# Fitting a nanobody to ADP-ribosyl-(dinitrogen reductase) hydrolase

The surface this nanobody covers runs from the end of a helix, across the face of several strands, to a long loop, mixing hydrophobic side chains with polar groups. It belongs to the target, ADP-ribosyl-(dinitrogen reductase) hydrolase from Pseudomonadota, and the sequence here may be just one domain of it.

Target: MKNLEISGGVLDKLANKHQVERKEVEQCFRNINGPLLIDNREDHRTNPPTLWFLSYTNKGRLLKIAYIQRGSTIHLRTCYEPNQNEISIYTSHTKRRVK

Starting nanobody: EVQLVESGGRLVRTGGSLRLSCAASGRTSSIYLMGWFRQAPGKEREVVAAISWGGDSTWHADFVKGRFTISRDNAKNTVYLQMNSLKPEDTAVYYCAAFMFNRAGELEYYWGQGTQVTVSS

Here is the predicted structure of the unmutated complex.
């Protein structure tokens, strides 16, 4: 995934705190099956805005991906296994859409 | 591919209001995010507001918070930017952008041609 940038500090956090590999992040982007949400929490606001979604790795691991879009480049903010509250929030947004 | 057509930009006085429109056509079902960007002469293009494709989440830059509102009309595939309390520093070309993933999982961008907003003192 050519346009995915993960800084050294974020890579260390993924490996040491969350046990997440770059390839798992790439799989989650390829496997997107739901909406992208904007993280609009007052204490976590960014410019450009942080986007997040839940997705599965190819082996079925559920991860939350948070990133910033700068031009054509995706800058990963974090990736980790979501808690129950995050799963509930994400699921509520998928059910609110009517097509 | 997606085509975006902006409209609504014009000359207004300080304190005035405008509503910009961005009509999306083509492969719109793959869009996950739309946004408004602006670029003043000699400056970098900057994000003004963004909206999720479902319309569930919005974001506004701090420099426009309380003055501009992004919204979406589901039936028309159209995104709006309501701009109130305009200031001379809001003078710029305003661009609509759509963000989607292609079949290889790569991010694609589509930009409109831009619409000029000029705010006179």
């Amino acid at each position: 995934m050519k346009n995915l940038e993960i800084s050294g500090g974020v890579l260390d956090k993924l490996a040491n705190k969350h046990q997440v590999e770059r390839k798992e992040v790439e799989q989650c982007f390829r496997n997107i099956n739901g909406p992208l949400l904007i993280d609009n929490r007052e204490d976590h606001r960014t410019n450009p805005p942080t986007l997040w979604f839940l997705s599965y790795t190819n082996k079925g691991r559920l991860l939350k991906i948070a990133y910033i879009q700068r031009g054509s480049t995706i800058h990963l903010r974090t990736c980790y296994e979501p808690n129950q509250n995050e799963i509930s929030i994400y699921t509520s947004h998928t059910k609110r859409r009517v097509k | 591919e997606v085509q975006l057509v902006e409209s609504g930009g014009r000359l207004v006085r300080t304190g005035g209001s405008l509503r910009l429109s961005c009509a999306a056509s083509g492969r719109t079902s793959s869009i996950y995010l739309m946004g408004w960007f602006r670029q003043a002469p000699g400056k970098e293009r900057e994000v003004v507001a963004a909206i999720s494709w479902g319309g569930d989440s919005t974001w506004h830059a701090d420099f426009v918070k309380g003055r501009f509102t992004i919204s979406r009309d589901n039936a028309k595939n159209t995104v709006y930017l309501q701009m109130n309390s305009l200031k001379p520093e809001d003078t710029a070309v305003y661009y609509c952008a759509a963000f989607m993933f292609n079949r290889a999982g790569e991010l694609e961008y589509y930009w409109g041609q831009g619409t000029q907003v000029t705010v006179s003192s």

All structures and effects on binding are computed estimates, with no experiment behind them. Residues are numbered sequentially along each chain, without an antibody numbering scheme. Each step makes substitutions in the best binder so far, called the reference, and is compared with it.

## CDR2 and the target's long loop

Step 1. Binder W59 lies against target I38, N47 and P49 and hydrogen-bonds to the T46 backbone. Would W59A be preferred over the starting design?

Result: No, the start is predicted to bind better. The variant has no reliable modelled placement, plausibly because a methyl group cannot replace the broad indole surface.

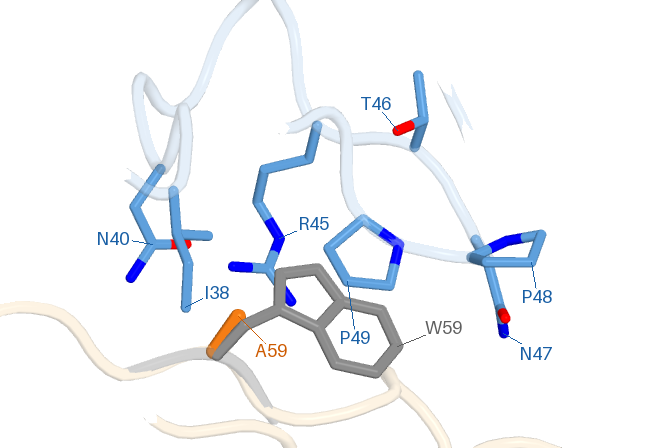
W59A overlaid on the earlier pose, with the old side chain gray, the new one orange, and target residues including I38, N47 and P49 blue. Here and below, any dashes link polar atoms that lie close in one sampled model; the description keeps to bonds found in a majority of the models.

## CDR3 and CDR1 near the helix end

Step 2. Binder F101 touches target F29 and I32. Is F101R a gain, a loss or a wash?

Result: A predicted gain, and F101R is kept. Arginine hydrogen-bonds to the backbone of target F29 and R30, likely suiting the free carbonyls typical of a helix end. Among other changes, binder K65 gains a salt bridge to target E42.

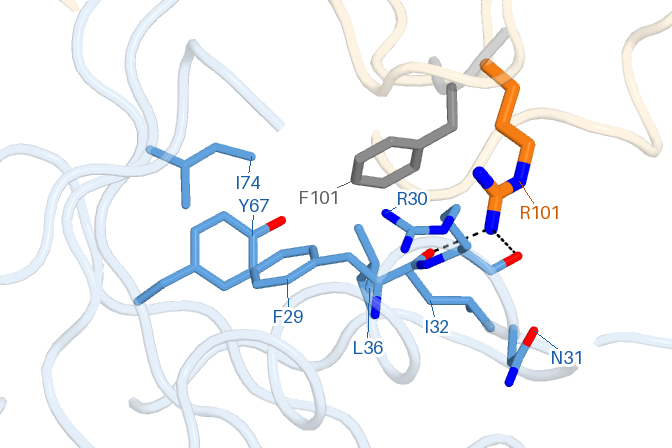
F101R beside target F29, R30 and I32.

Step 3. Binder Y32 rests on target I32, P35 and L36. Which binds more strongly, Y32N or the reference?

Result: The reference, by prediction. Asparagine keeps target L36 and hydrogen-bonds to R97, which may not repay the lost ring contacts with I32 and P35. Binder K65 also loses its salt bridge.

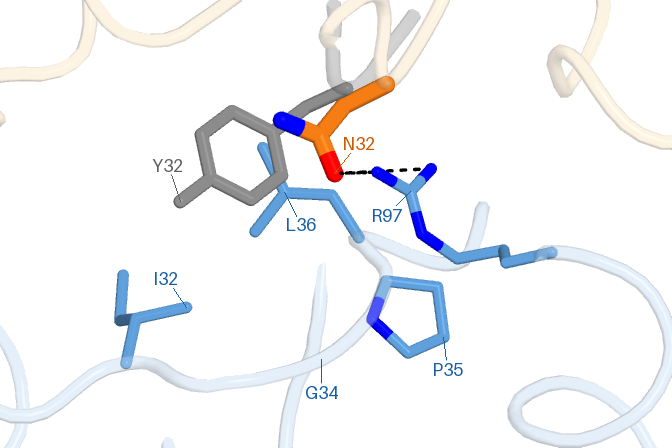
Y32N with target I32, P35, L36 and R97.

Step 4. Alongside binder Y32 and R101, with the contacts above, binder D56 hydrogen-bonds to target H93 and pairs with R96, and binder F99 touches target L36 and Q69. Would Y32N, D56S, F99H and R101F together be preferred?

Result: Yes, predicted binding improves, and all four carry forward. H99 hydrogen-bonds to target Y67 and Q69, and binder L107 gains contact with both and with target L36. N32 keeps target L36, F101 meets target I32, and S56 only grazes its old partners. Histidine's polar ring is a plausible contributor, but no substitution is isolated here.

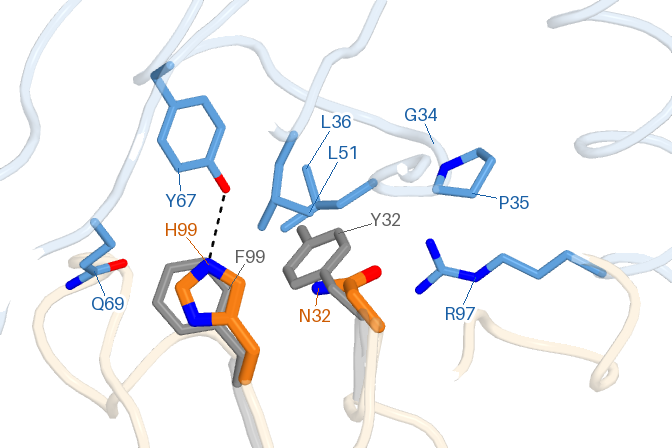
F99H and Y32N with target L36, Y67 and Q69.

## The loop and the strand face

Step 5. Binder W59 still contacts target I38, N47, P49 and the T46 backbone. Quick check on W59Y: gain, loss or wash?

Result: A large predicted loss. Tyrosine retains the backbone hydrogen bond but trades target N47 for R45, suggesting that an aromatic donor is not enough without tryptophan's shape.

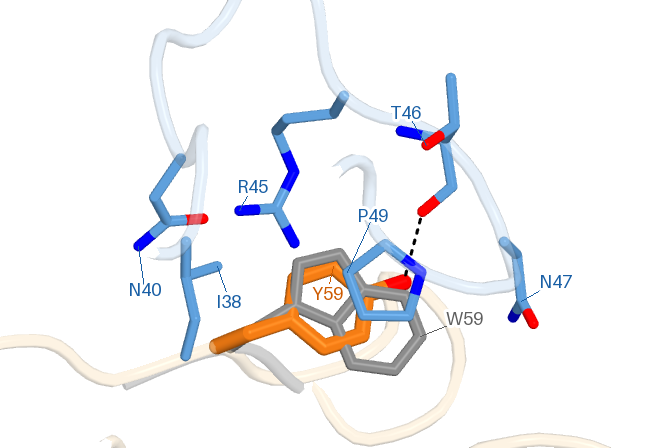
W59Y against target I38, R45, T46 and P49.

Step 6. Binder S52 grazes target I38, while binder H99 hydrogen-bonds to target Y67 and Q69. How does S52G with H99M rank against the reference?

Result: The reference is predicted to bind far more strongly. Glycine remains marginal, methionine only brushes target L36 and L51, and binder L107 loses target L36 and Y67. Losing histidine's hydrogen bonds may matter, as may glycine's flexibility.

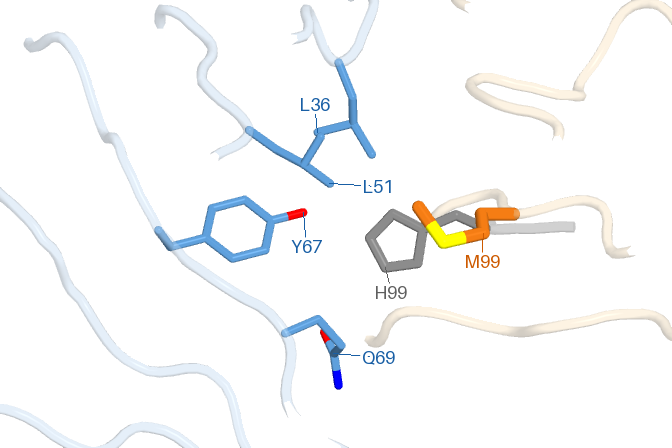
H99M among target L36, L51, Y67 and Q69.

Step 7. Would H99E alone, changing the binder's partner for target Y67 and Q69, be preferred?

Result: No, predicted binding is far worse, and no dependable pose emerges. Glutamate can accept hydrogen bonds, but its charge may be costly near target L36 and L51.

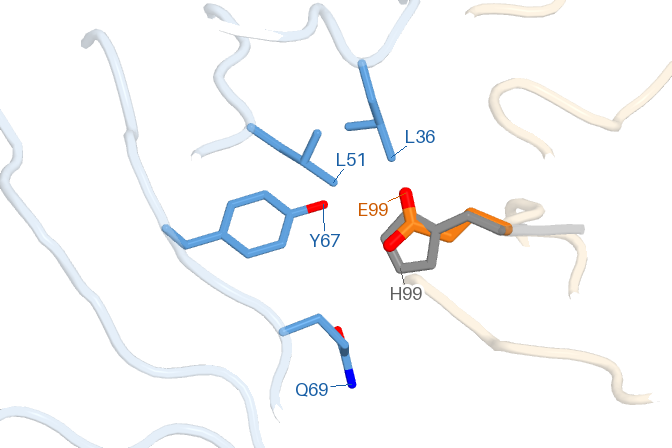
H99E near target L36, L51, Y67 and Q69.

Step 8. Binder S52 scarcely reaches target I38, and binder F101 leans on target I32. Is S52V with F101R a gain, a loss or a wash?

Result: A predicted gain, and both join the reference. Valine settles against target I38, arginine hydrogen-bonds to the F29 backbone, and binder S57 gains a hydrogen bond to target N40. Both the hydrophobic contact and the restored donor could help, though their shares are unknown.

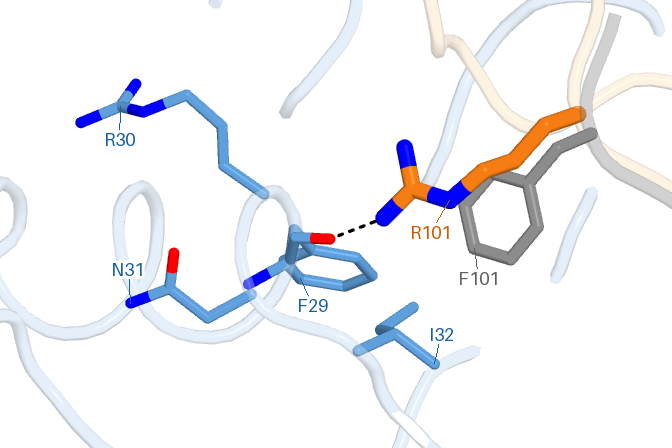
F101R next to target F29, R30, N31 and I32.

Step 9. Binder H99 now hydrogen-bonds to target Y67 and rests against Q69. Which binds more strongly, H99F or the reference?

Result: The reference, by a wide predicted margin. Phenylalanine touches target L36, L51 and Q69 but cannot make the Y67 hydrogen bond. Binder L107 loses target I74 and its backbone bond to Q69. This single substitution suggests that histidine's polar ring is worth more than extra hydrophobic contact.

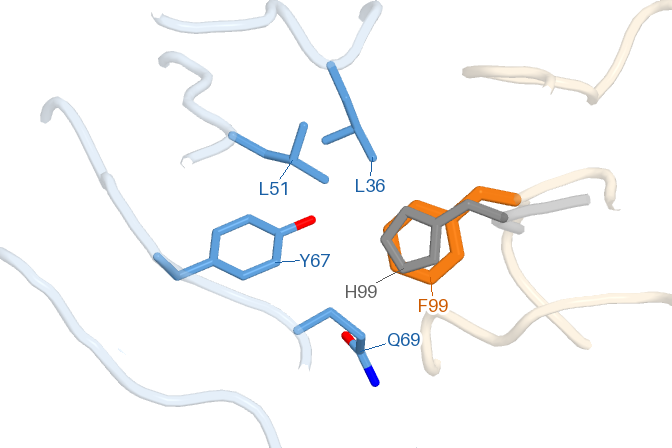
H99F with target L36, L51, Y67 and Q69.

Step 10. Binder Y109 lies against target Q69. Would Y109N be preferred?

Result: Yes, it is predicted to bind better and becomes the reference. Asparagine hardly reaches Q69. Binder L33 gains target L36, and binder R101 shifts its backbone partner from target F29 to I32. However, binder L107 loses a hydrogen bond and binder K65 approaches the like-charged target R45, so the contacts do not clearly explain the gain.

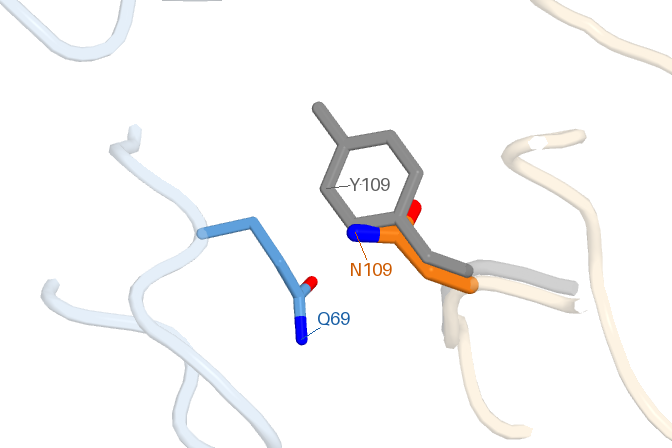
Y109N beside target Q69.

## Across the CDRs

Step 11. Binder N32 touches target L36, binder S57 skims target I38 and N40, and binder H99 engages target Y67 and Q69. Binder E106 has no consistent partner. Are N32S, S57E, H99R and E106S together a gain, a loss or a wash?

Result: A large predicted loss, without a trustworthy pose. Replacing histidine is a suspect, but any of the substitutions could contribute.

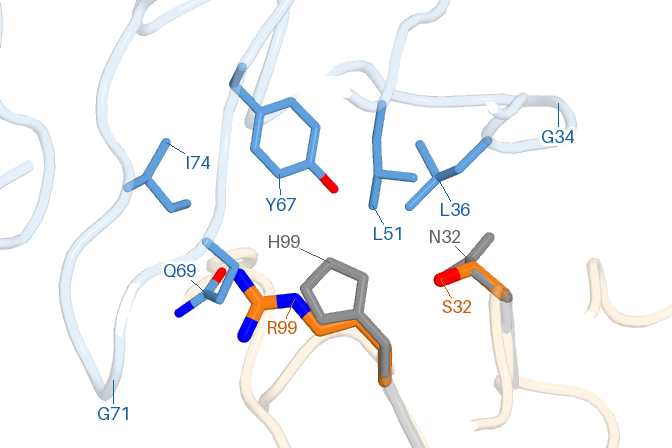
H99R and N32S overlaid on the earlier pose, near target L36, Y67 and Q69.

Step 12. Binder L33 contacts target L36, I38 and L51, and binder L107 contacts target F29, I32, L36, Y67 and I74. Binder W59 lies on the long loop, which binder S57 skims. How do L33H, S57Y, W59P and L107Y together rank against the reference?

Result: The reference is predicted to be far stronger. The variant cannot be placed with confidence, perhaps because several hydrophobic contacts are disturbed at once.

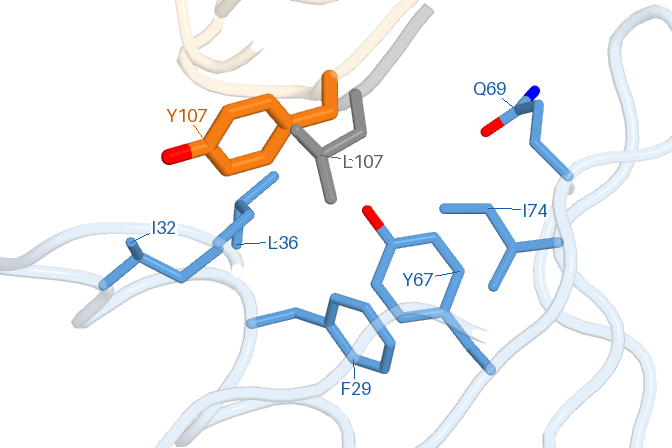
L107Y overlaid on the earlier pose, among target F29, I32, L36, Y67 and I74.

## The loop around target P49

Step 13. Binder W59 covers target I38, N47 and P49. Would W59F be preferred?

Result: No, the reference is expected to bind better. Like tyrosine, phenylalanine keeps target I38 and P49 but exchanges N47 for R45. A single ring seems to fit this loop less well.

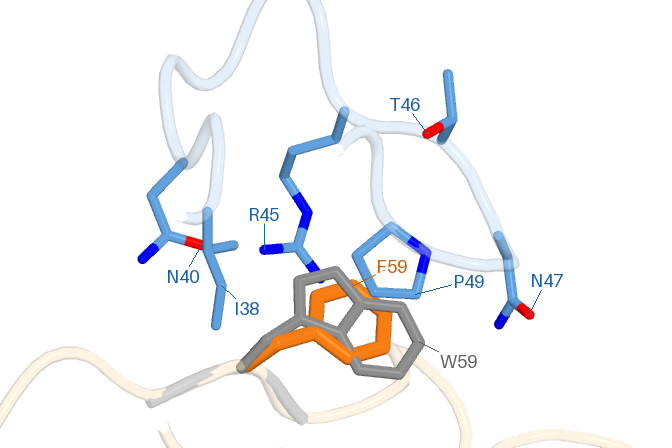
W59F against target I38, R45, N47 and P49.

Step 14. Histidine offers a smaller, nitrogen-bearing ring to the same target residues, I38, N47 and P49. Is W59H a gain, a loss or a wash?

Result: A predicted loss. Histidine keeps those partners and adds a hydrogen bond to target N47, while binder L107 loses target L36. The extra bond apparently cannot replace the indole's larger surface.

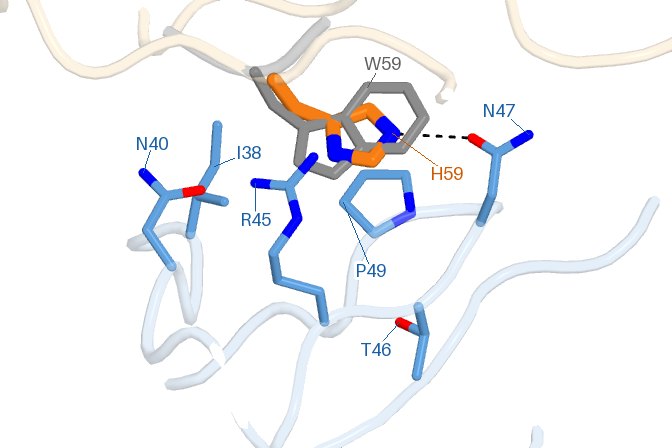
W59H against target I38, N47 and P49.

## From the helix end to target I38

Step 15. Binder H99 engages target Y67 and Q69, and binder R101 hydrogen-bonds to the backbone of target R30 and I32. Which binds more strongly, H99F with R101F or the reference?

Result: The prediction favors the reference. F99 keeps target Q69, and F101 spreads over target F29, I32, L36, Y67 and I74. That added contact may not offset the missing hydrogen bonds, or binder L33 losing target L36 and I38.

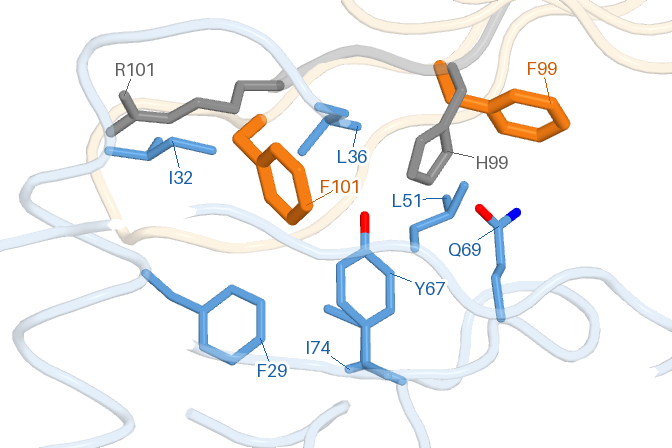
R101F and H99F with target F29, I32, Y67 and Q69.

Step 16. Binder H99 and R101 make the bonds just described, binder N32 touches target L36, and binder L107 sits among target F29, I32, L36, Y67 and I74. Would N32L, H99E, R101L and L107F together be preferred?

Result: No, computed binding is far weaker. L32 keeps target L36, L101 touches target I32, and F107 holds leucine's former partners except L36. E99 makes only glancing contacts. The lost hydrogen bonds are a likely cost, though the effects cannot be separated.

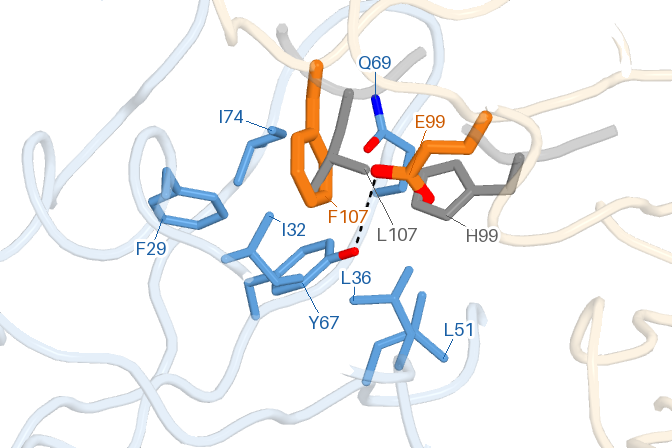
L107F and H99E with target F29, L36, Y67 and I74.

Step 17. Binder V52 rests on target I38. Quick check on V52Y: gain, loss or wash?

Result: A large predicted loss. Tyrosine touches target L37 and I38 and hydrogen-bonds to the I38 backbone, while binder L33 loses target L36. These contacts hardly explain so large a drop, though the bulky ring may disturb the neighboring fit.

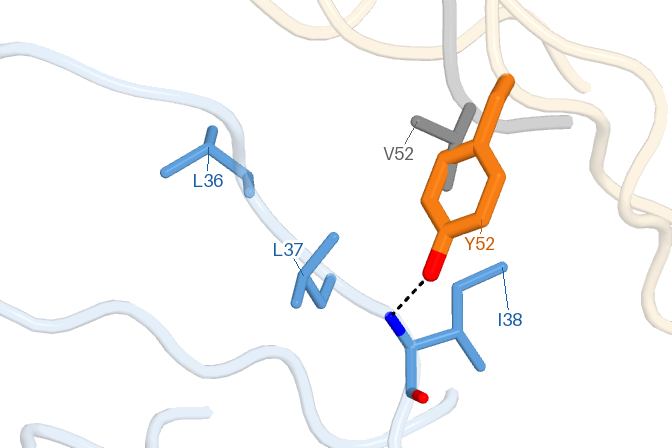
V52Y beside target L36, L37 and I38.

Step 18. Binder S29 has no regular contact, while binder V52, R101 and N109 respectively touch target I38, bond to the R30 and I32 backbone, and graze Q69. How do S29F, V52G, R101F and N109T together rank against the reference?

Result: The reference is modelled to bind far more strongly. Binder F29 reaches target V98 and K99, and F101 touches target I32, but glycine and threonine scarcely meet their partners. The new contacts probably fail to replace what valine and arginine supply.

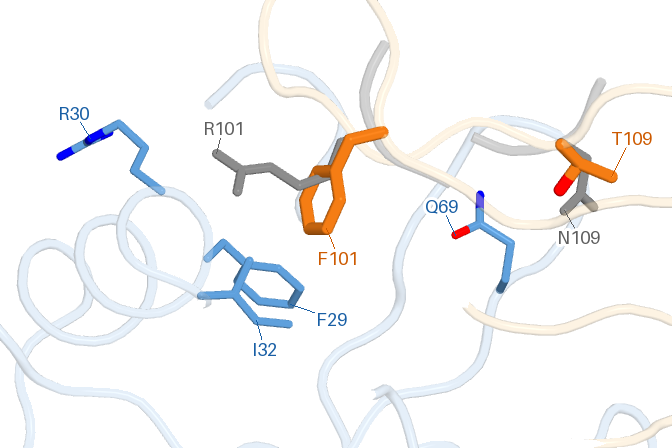
R101F and N109T with target F29, R30, I32 and Q69.

Step 19. Binder S57 brushes target I38 and N40, and binder L107 nestles among target F29, I32, L36, Y67 and I74. Would S57P with L107I be preferred?

Result: No, predicted binding is far worse. Proline stays peripheral, while isoleucine keeps only target F29 and I32. Branching closer to the backbone may spoil the fit, although proline could also strain CDR2.

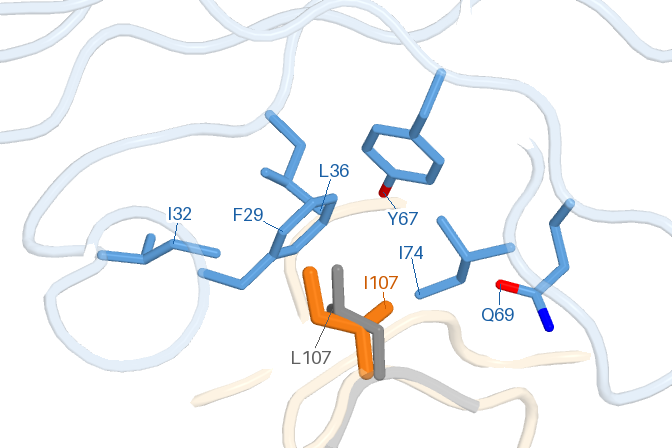
L107I among target F29, I32, L36, Y67 and I74.

## The whole interface

The best design is the one from step 10, carrying Y32N, S52V, D56S, F99H, F101R and Y109N. It is predicted to bind far better than the start, and its interface is modelled with confidence.

Final nanobody: EVQLVESGGRLVRTGGSLRLSCAASGRTSSINLMGWFRQAPGKEREVVAAIVWGGSSTWHADFVKGRFTISRDNAKNTVYLQMNSLKPEDTAVYYCAAHMRNRAGELENYWGQGTQVTVSS

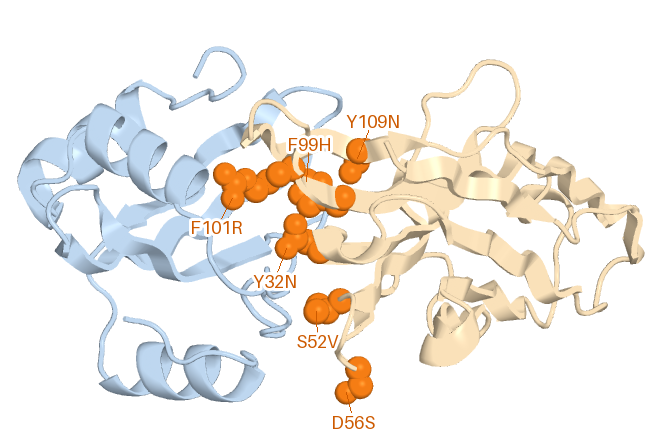
The final complex, with the target pale blue, the binder pale orange and side chains that differ from the start as orange spheres.

Along the target's long loop, the predictions favor tryptophan at binder position 59, where alanine, tyrosine, phenylalanine and histidine all fall short. Compact hydrophobic residues, binder L33 and V52, cover target I38. Binder T58 makes a backbone hydrogen bond with target N40, and binder H60 and D62 engage target R45, though these positions are never varied.

In CDR3, they favor histidine at 99 to hydrogen-bond with target Y67, arginine at 101 for the backbone at the helix end, and asparagine over tyrosine at 109. Binder L107 spans the hydrophobic patch between helix and strands, although its replacements are tested only in combination. Binder N32 and S56 also arrive in a group, and Y32N alone is a predicted loss.

The predictions argue against shrinking the ring at binder position 59, placing a bulky tyrosine at 52, putting an acidic or purely hydrophobic side chain at 99, or giving up CDR3's hydrogen bonds just to touch more of the target.